The target was a PTS EIIA type-2 domain-containing protein from Bacillota.

Target sequence: MNDTLICDELCELDLDVRSTDEFFEVMSKKAKDLGYVTEQFLSAIKKREQDYPTALPVKPYPVAIPHSDPINIVKQFIAPVRLKNAISWCEMANNDSILSVQIVFLLGFKREEGHVEILQLLLQNFQNEDTMESLLKAATKEEFLEIVKQMEGL

Starting binder sequence: DIKEELKELVKEFEEYVEKKYGFKDKEFLEVIKKLEKSRWAIIFLKAFLNRVKSGEEPKITFKNLEKYAEYFLEFD

Predicted starting complex, target first:
């Protein structure tokens, strides 16, 4: 029931970045300083996102789910982030498509097996338009994080 | 059932891209088999098919599809 993967200390509200590279630089430094990822995480996640973009055209707005190989993860996490302003993010499996993304879930899974169910639950919650609209409207980091923690099945 | 949902999504996806883009050779069948084995593929398939249902024509090349099918298997 209680989901320990949602990581309070990696949660950011209105993070002020202008590109995916800047997003990864800021978040990787924070995650490394807190002991969640290895030194190699930054270079790995930048390359993986370049090779395999992760923005999803879900409604009411697109969401990105960047992630790296498990070898770069020290402690598992889901880092929910709202950006201050939407930024350009390439669409998954559609490399000519650029989406305007403001909500990002940075994923740090240590084991590849067993995470499929968690990811599918996250995707099911992305289909709940009321929940996703509430994430955009949250006034505080605590409110934003509470909405994420109450997502069904997480 | 996640496995049954994946099979249904893959079938719907296969029919759309075959009709729309003409994918149909042996290499395509191998890609379809890979998608059916990867539960990660549900994320991509739902997003793609939701765009189709909304009246969009999501663009995908066979090379990108093949690339992502291999990618999804790495996470299963």
């Amino acid at each position: 029931m209680n989901d320990t993967l949602i990581c309070d200390e990696l949660c950011e509200l209105d993070l002020d970045v202008r590109s995916t590279d800047e997003f990864f630089e800021v978040m990787s430094k924070k995650a490394k300083d807190l002991g969640y990822v290895t030194e190699q995480f930054l270079s790995a996640i930048k390359k993986r996102e370049q090779d395999y973009p992760t923005a999803l055209p879900v409604k009411p707005y697109p969401v990105a789910i960047p992630h790296s190989d498990p070898i770069n993860i020290v402690k598992q996490f889901i880092a929910p982030v709202r950006l201050k302003n939407a930024i350009s993010w390439c669409e998954m499996a559609n490399n000519d498509s650029i989406l305007s993304v403001q909500i990002v879930f940075l994923l740090g899974f240590k084991r590849e097996e067993g995470h499929v169910e968690i990811l599918q639950l996250l995707l099911q919650n992305f289909q709940n338009e009321d929940t996703m609209e509430s994430l955009l409207k949250a006034a505080t980091k605590e409110e934003f994080l509470e909405i994420v923690k109450q997502m069904e099945g997480l | 059932d996640i496995k049954e949902e994946l099979k249904e999504l893959v079938k719907e996806f296969e029919e759309y891209v075959e009709k729309k883009y003409g994918f149909k050779d042996k290499e395509f069948l191998e890609v379809i088999k890979k998608l059916e084995k990867s539960r990660w593929a549900i994320i991509f398939l739902k997003a793609f098919l939701n765009r189709v249902k909304s009246g969009e024509e999501p663009k995908i090349t066979f090379k990108n599809l093949e690339k992502y099918a291999e990618y999804f298997l790495e996470f299963d």

All structures and binding outcomes described here were computed rather than measured.

The first candidate carried Tyr71→Met in the binder's fourth helix. The tyrosine had rested against target Arg48, Tyr52 and His67, with a hydrogen bond to the histidine. With methionine included, the binder was predicted to underperform the starting design, which remained the reference. No reliable bound arrangement emerged. Methionine offers neither a flat ring nor a hydroxyl, and either could have mattered among these aromatic and polar neighbours.

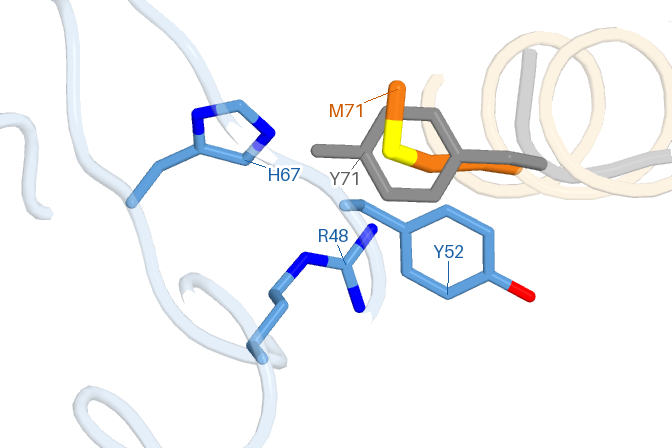
Tyr71→Met beside target Arg48, Tyr52 and His67, with the old side chain in gray, the new one in orange and target residues in blue. Here and below, any dashes link polar atoms that lie close in one sampled model; the discussion ignores those that don't recur across predictions.

The next candidate combined Phe44→Tyr, in the third helix, with Phe75→Tyr, in the fourth. Phe44 had touched target Ala93, and Phe75 had lain against target Arg48 and His67. Expected binding was on par with that of the reference, and neither substitution was kept. The placement of the binder was uncertain, leaving it unclear whether the added hydroxyls found partners.

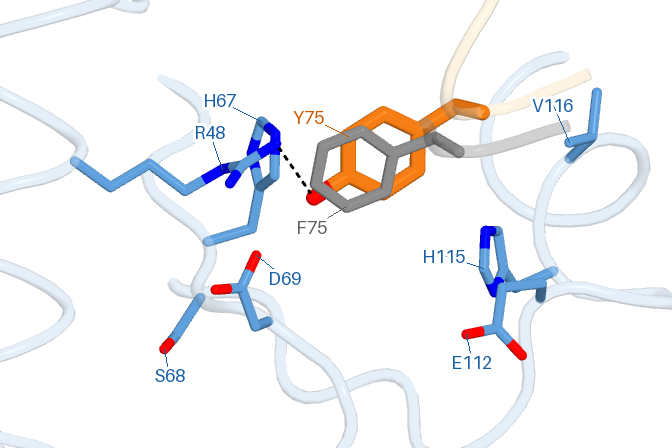
Phe75→Tyr with target Arg48, His67, Asp69, Glu112 and their neighbours.

Ala47→Val was then paired with Tyr68→Trp. In the third helix, Ala47 had only grazed target Leu56 and Pro57. In the fourth, Tyr68 had contacted target Tyr52, Met92 and Ala93 and hydrogen-bonded to the backbone of Pro53 and Ala93. The prediction was a large gain in binding, and this candidate became the reference. Val47 nestled against target Pro57, Val58 and Leu123. Trp68 covered target Tyr52, Pro53, Met92 and Ala93, exchanging the backbone hydrogen bonds for one to Asn95. Fuller coverage of nonpolar surface was a plausible cause, although this comparison could not divide the credit between the substitutions.

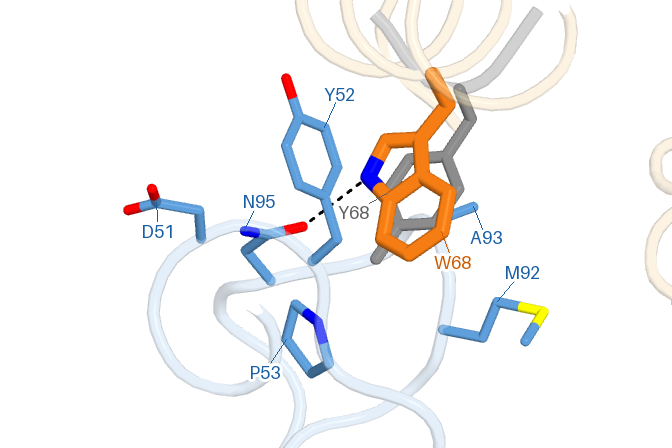
Tyr68→Trp among target Tyr52, Pro53, Met92, Ala93 and Asn95.

Another candidate joined Asn50→Lys, in the third helix, to Tyr71→Glu. Asn50 now only brushed target Gln127, while Tyr71 hydrogen-bonded to target Arg48 and His67 and lay against Arg48 and Tyr52. With both substitutions present, the binder was predicted to fall far short of the reference, and they were dropped. The complex could not be modelled with confidence, and either new charge, or the missing ring, might have been responsible.

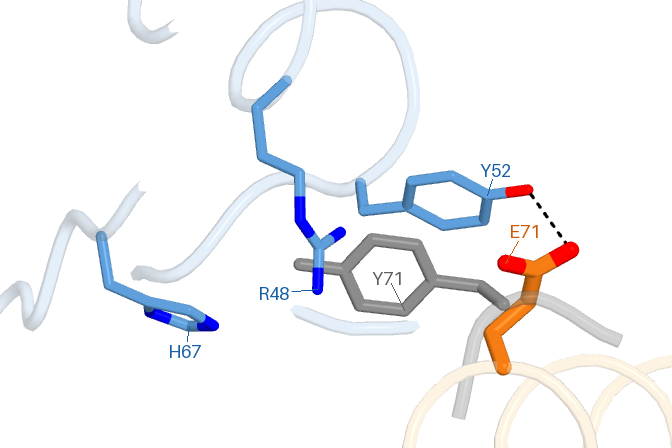
Tyr71→Glu near target Arg48, Tyr52 and His67.

Trp40→Tyr and Phe72→Trp followed together. Trp40, in the third helix, had touched target His67, Val116 and Leu119, whereas Phe72, in the fourth, no longer had a consistent partner. Binding was expected to be stronger for this candidate, which became the reference. Tyr40 retained target Val116 and Leu119, and Trp72 reached target Met92 and Ala93. The larger ring at 72 may have closed a gap while the smaller one at 40 fitted more easily. The gain came even though binder Tyr71 lost its hydrogen bond to target His67.

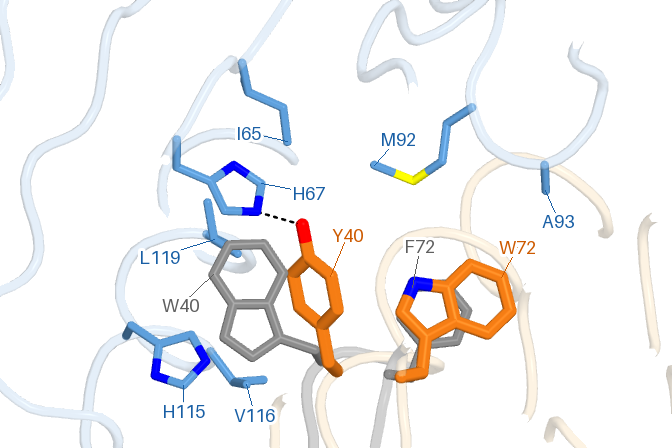
Trp40→Tyr and Phe72→Trp with target His67, Met92, Ala93, Val116 and Leu119.

Asn50→Lys and Tyr71→Glu were applied to this new reference, in which Asn50 still skimmed target Gln127 and Tyr71 contacted target Arg48 and Tyr52, hydrogen-bonding to the arginine. The calculation indicated a large loss of binding, and the pair was discarded. No dependable structure resulted, so the changes at 40 and 72 had apparently done little to make room for these substitutions.

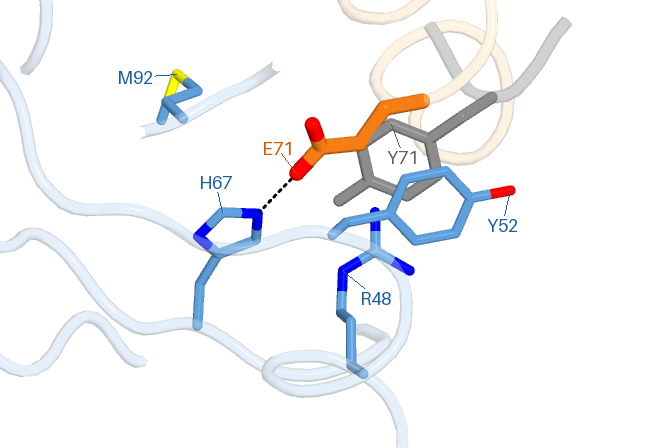
Tyr71→Glu with target Arg48, Tyr52, His67 and Met92.

Tyr71→Glu was next examined alone, replacing the ring that lay against target Arg48 and Tyr52. The glutamate binder was predicted to perform far below the reference and was set aside. Its position on the target was unresolved, but this substitution was evidently sufficient for a large computed loss. As with methionine, a flexible chain seemed a poor replacement for the aromatic ring.

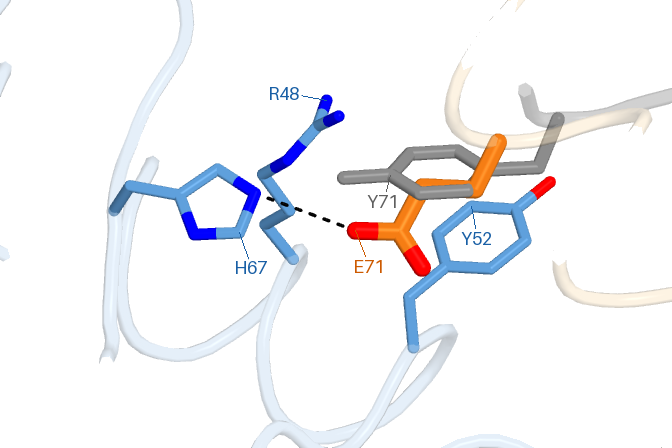
Tyr71→Glu alongside target Arg48, Tyr52 and His67.

The following candidate contained Val17→Met, Ser54→Glu and Asp76→Asn. Val17, in the first helix, had no regular contact with the target. Ser54, in the third, lightly touched target Lys59, and the terminal Asp76 lightly touched target Glu112. Expected binding was much weaker, and the reference stood. With no trustworthy model of the complex, and so little contact at these positions beforehand, the interface did not explain the result.

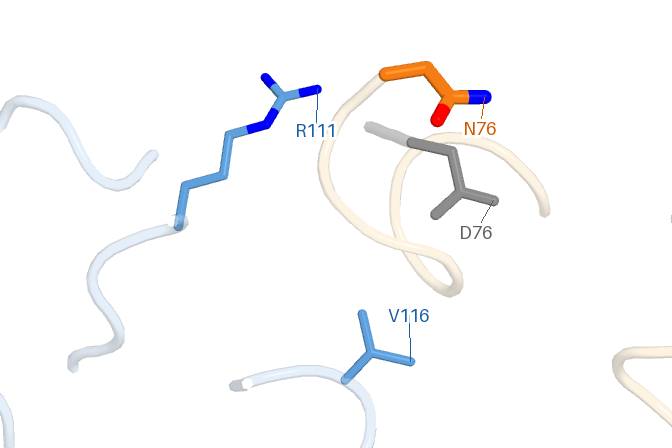
Asp76→Asn near target Arg111 and Val116.

Asn50→Lys was also tested alone, at the binder's glancing contact with target Gln127. It was predicted to reduce binding sharply and was not retained. No convincing bound structure was obtained. Lysine's length or charge may have been unsuitable here, but the faint original contact gave little account of so large an effect.

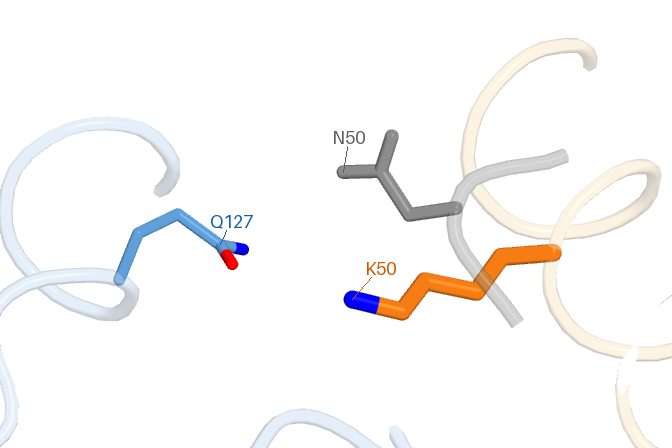
Asn50→Lys overlaid on the reference's bound position, beside target Gln127.

Ser54→Glu then appeared with Thr61→Ser and Phe75→Gln. Ser54 had been at the fringe of target Lys59, Thr61 lay in a loop without a stable target contact, and Phe75 leaned on target Arg48 and His67. With these substitutions, the binder was predicted to outbind the reference, and all were carried forward. Glu54 formed a salt bridge with target Lys59, and Ser61 stayed clear of the target. Gln75 sat loosely by target Arg48, Asp69 and Glu112, while binder Asn64 gained contact with target Asn95. The salt bridge and a polar side chain in charged surroundings were both reasonable explanations, though neither was isolated. The result also suggested that the earlier loss involving Glu54 had depended on Met17 or Asn76.

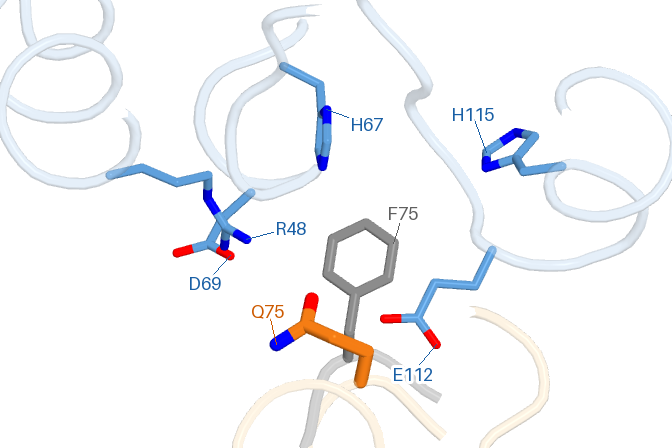
Phe75→Gln among target Arg48, His67, Asp69, Glu112 and His115.

Tyr71→Glu was made in the updated reference, where the tyrosine kept its hydrogen bond to target Arg48 and its contact with Arg48 and Tyr52. Binding was expected to be far weaker, and tyrosine stayed. The binder could not be placed reliably, which suggested that the need for the ring persisted with glutamine nearby at 75.

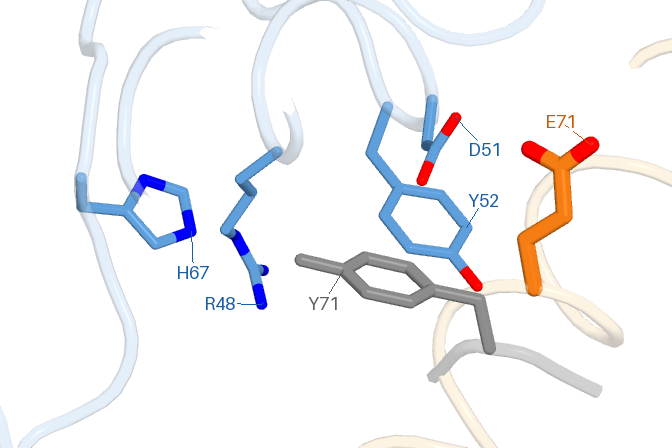
Tyr71→Glu with target Arg48, Asp51, Tyr52 and His67.

Asn50→Lys and Tyr71→Glu were combined on the same reference, altering the marginal contact with target Gln127 and the ring beside target Arg48 and Tyr52. The forecast was a steep fall in binding, and neither was adopted. This time the contacts could be read. Lys50 lay against target Gln127, and Glu71 formed a salt bridge with target Arg48 while still touching Tyr52. However, the glutamate also came close to the like charge of target Asp69, and binder Trp72 lost target Ala93. Repulsion and the loss of aromatic surface probably outweighed the salt bridge, with Lys50 perhaps adding its own penalty.

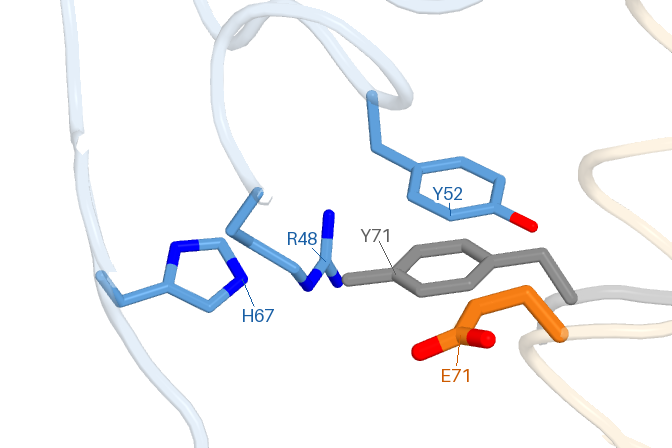
Tyr71→Glu in the vicinity of target Arg48, Tyr52 and His67.

A further candidate coupled Asn64→Ile with Tyr71→Glu, both in the fourth helix. Asn64 had touched target Asn95, and Tyr71 had engaged target Arg48 and Tyr52. Carrying both, the binder was predicted to trail the reference by a wide margin, and it was abandoned. No well-defined complex emerged. Since Glu71 alone had produced a large loss, little could be inferred about isoleucine at 64.

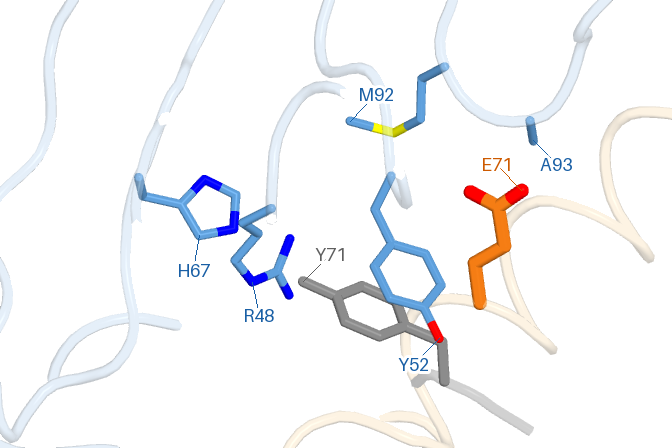
Tyr71→Glu with target Arg48, Tyr52, His67, Met92 and Ala93.

Arg39→Pro changed a residue of the third helix that had rested on target Val116. Expected binding was weaker, so arginine was retained. Proline scarcely reached the valine. Farther away, binder Tyr71 gained a hydrogen bond to target Asp69, but Lys67 lost its bond to the backbone of target Asp51, and Trp68 lost both its contact with target Pro53 and its bond to Asn95. The short, rigid residue may have shifted how the whole binder sat, besides giving up local contact.

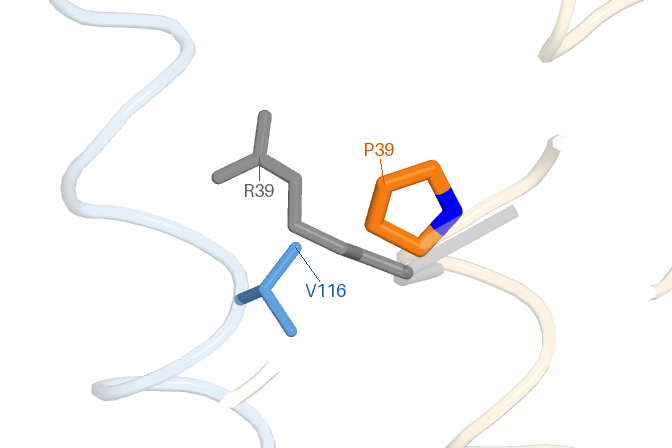
Arg39→Pro beside target Val116.

Ile42→Asn replaced a side chain of the third helix that lay along target Gln120. The modelled effect was reduced binding, and the reference was unchanged. Asn42 hydrogen-bonded to target Gln120, and binder Arg39 gained a salt bridge with target Glu117, but binder Glu5 lost its own hydrogen bond to Gln120. The glutamine had apparently just traded polar partners while losing isoleucine's nonpolar cover.

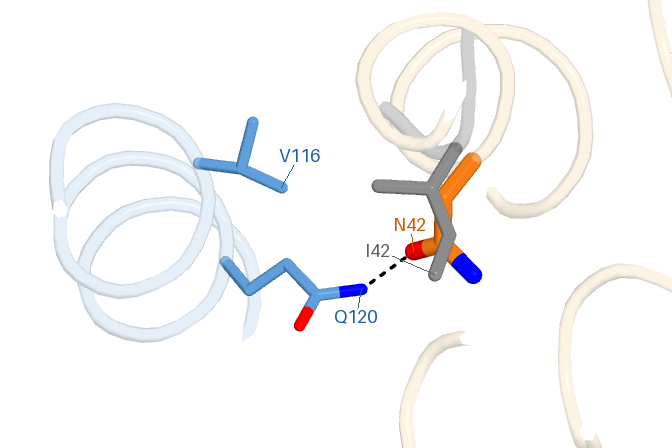
Ile42→Asn with target Val116 and Gln120.

Trp68→Tyr restored the original residue where tryptophan had spanned target Tyr52, Pro53, Met92 and Ala93 and hydrogen-bonded to Asn95. With tyrosine, the binder was predicted to track the reference closely, and tryptophan was kept. Tyr68 held much the same surface, bonded to target Asn95 and recovered the hydrogen bonds to the backbone of Pro53 and Ala93. Either ring therefore seemed adequate. This pointed to Val47 as the likelier source of the earlier large gain, although other positions had changed in the meantime.

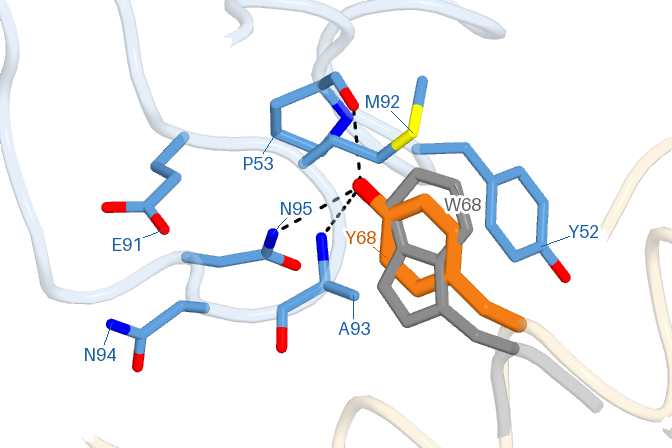
Trp68→Tyr among target Tyr52, Pro53, Met92, Ala93 and Asn95.

Glu14→Lys reversed a charge in the first helix, at a position with no sustained target contact. Binding was expected to be stronger, and this candidate became the reference. Lys14 also stayed away from the target. Elsewhere, binder Lys59 made a backbone hydrogen bond to target Asn94, and binder Ile60 and Asn64 settled against target Ala93, while Asn64 ceased to touch target Asn95 and Tyr71 no longer lay flat against target Arg48. An indirect effect on the binder's shape or overall charge was possible, but no direct contact explained the gain.

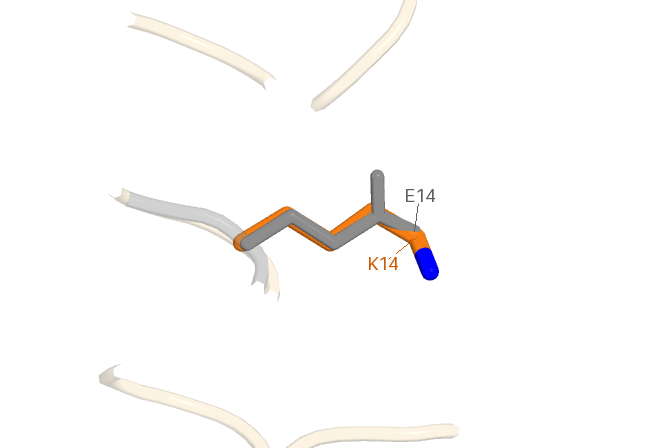
Glu14→Lys, with no target residue close enough to be drawn.

Phe44→Met and Arg51→Asn were introduced together in the third helix. Phe44 had contacted target Ala93, while Arg51 had lain on target Pro57 and formed a salt bridge with target Glu91. The prediction was a decline in binding, and both were rejected. Met44 hardly met the alanine, and Asn51 offered only a hydrogen bond to the backbone of target Pro57. The salt bridge from binder Glu54 to target Lys59 also disappeared, as did the contact of binder Ile60 with target Ala93. Lost charge pairing and looser packing could each have contributed.

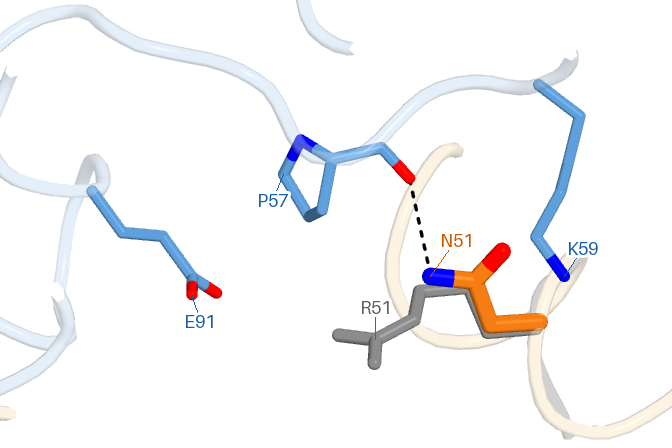
Arg51→Asn near target Pro57, Lys59 and Glu91.

Tyr40→Trp reinstated the starting residue at a position where tyrosine now touched target His115 and Val116 and hydrogen-bonded to the histidine. With tryptophan, the binder was predicted to underperform the reference, so tyrosine remained. Trp40 contacted target Val116 and Leu119 but not His115, and the contacts of binder Lys59, Ile60 and Asn64 with target Ala93 and Asn94 were lost. Tyrosine's smaller ring and hydroxyl appeared to suit this site better, consistent with a share in the earlier gain alongside Trp72.

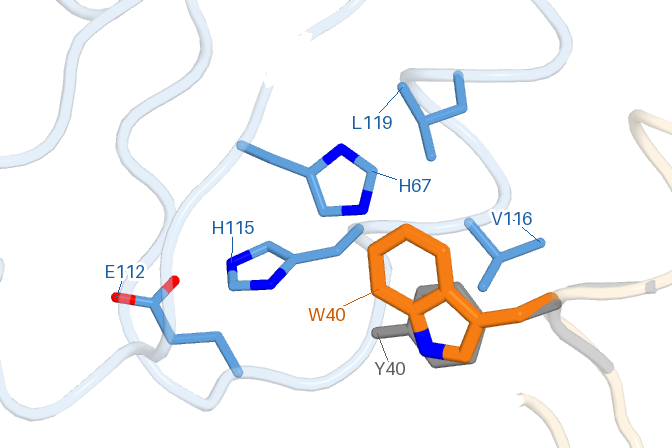
Tyr40→Trp with target His67, Glu112, His115, Val116 and Leu119.

The best design overall was the reference established by Glu14→Lys. It also carried Trp40→Tyr, Ala47→Val, Ser54→Glu, Thr61→Ser, Tyr68→Trp, Phe72→Trp and Phe75→Gln. Its interface was modelled with confidence, and its predicted binding was far stronger than that of the starting design.

Its sequence was: DIKEELKELVKEFKEYVEKKYGFKDKEFLEVIKKLEKSRYAIIFLKVFLNRVKEGEEPKISFKNLEKWAEYWLEQD

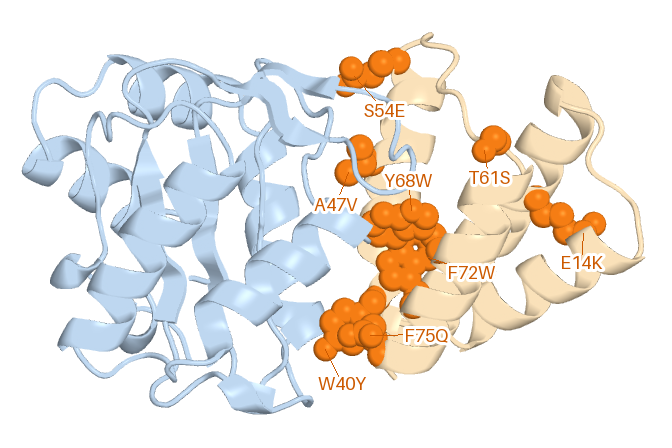
The complete final complex, with the target in pale blue, the binder in pale orange and side chains that differ from the start as orange spheres.

The predictions favored an interface carried by the binder's third and fourth helices. On the third, branched nonpolar residues suited the centre: Ile42 against target Gln120, Ile43 against target Leu56, Leu119 and Leu123, and Val47 against target Pro57, Val58 and Leu123. Tyrosine was preferred to tryptophan at 40, beside target His115, and arginine to proline at 39, over target Val116. On the fourth helix the preference was for aromatic rings. Tryptophan or tyrosine served at 68, between target Tyr52 and Met92, while the best design had Trp72 on target Met92 and Ala93. Tyr71, beside target Arg48 and Tyr52, outperformed both replacements tried.

Around this core, the favored designs paired binder Arg51 with target Glu91 and binder Glu54 with target Lys59, kept Phe44 on target Ala93 and placed a polar Gln75 near target Arg48, although these positions were changed only in combinations. Lys14 was favored without touching the target. The predictions argued most strongly against glutamate at 71 and lysine at 50, and also against methionine at 71, proline at 39, asparagine at 42, and Met44 together with Asn51. At positions 42 and 71, a new hydrogen bond or salt bridge did not appear to repay the loss of a well-fitted nonpolar or aromatic side chain.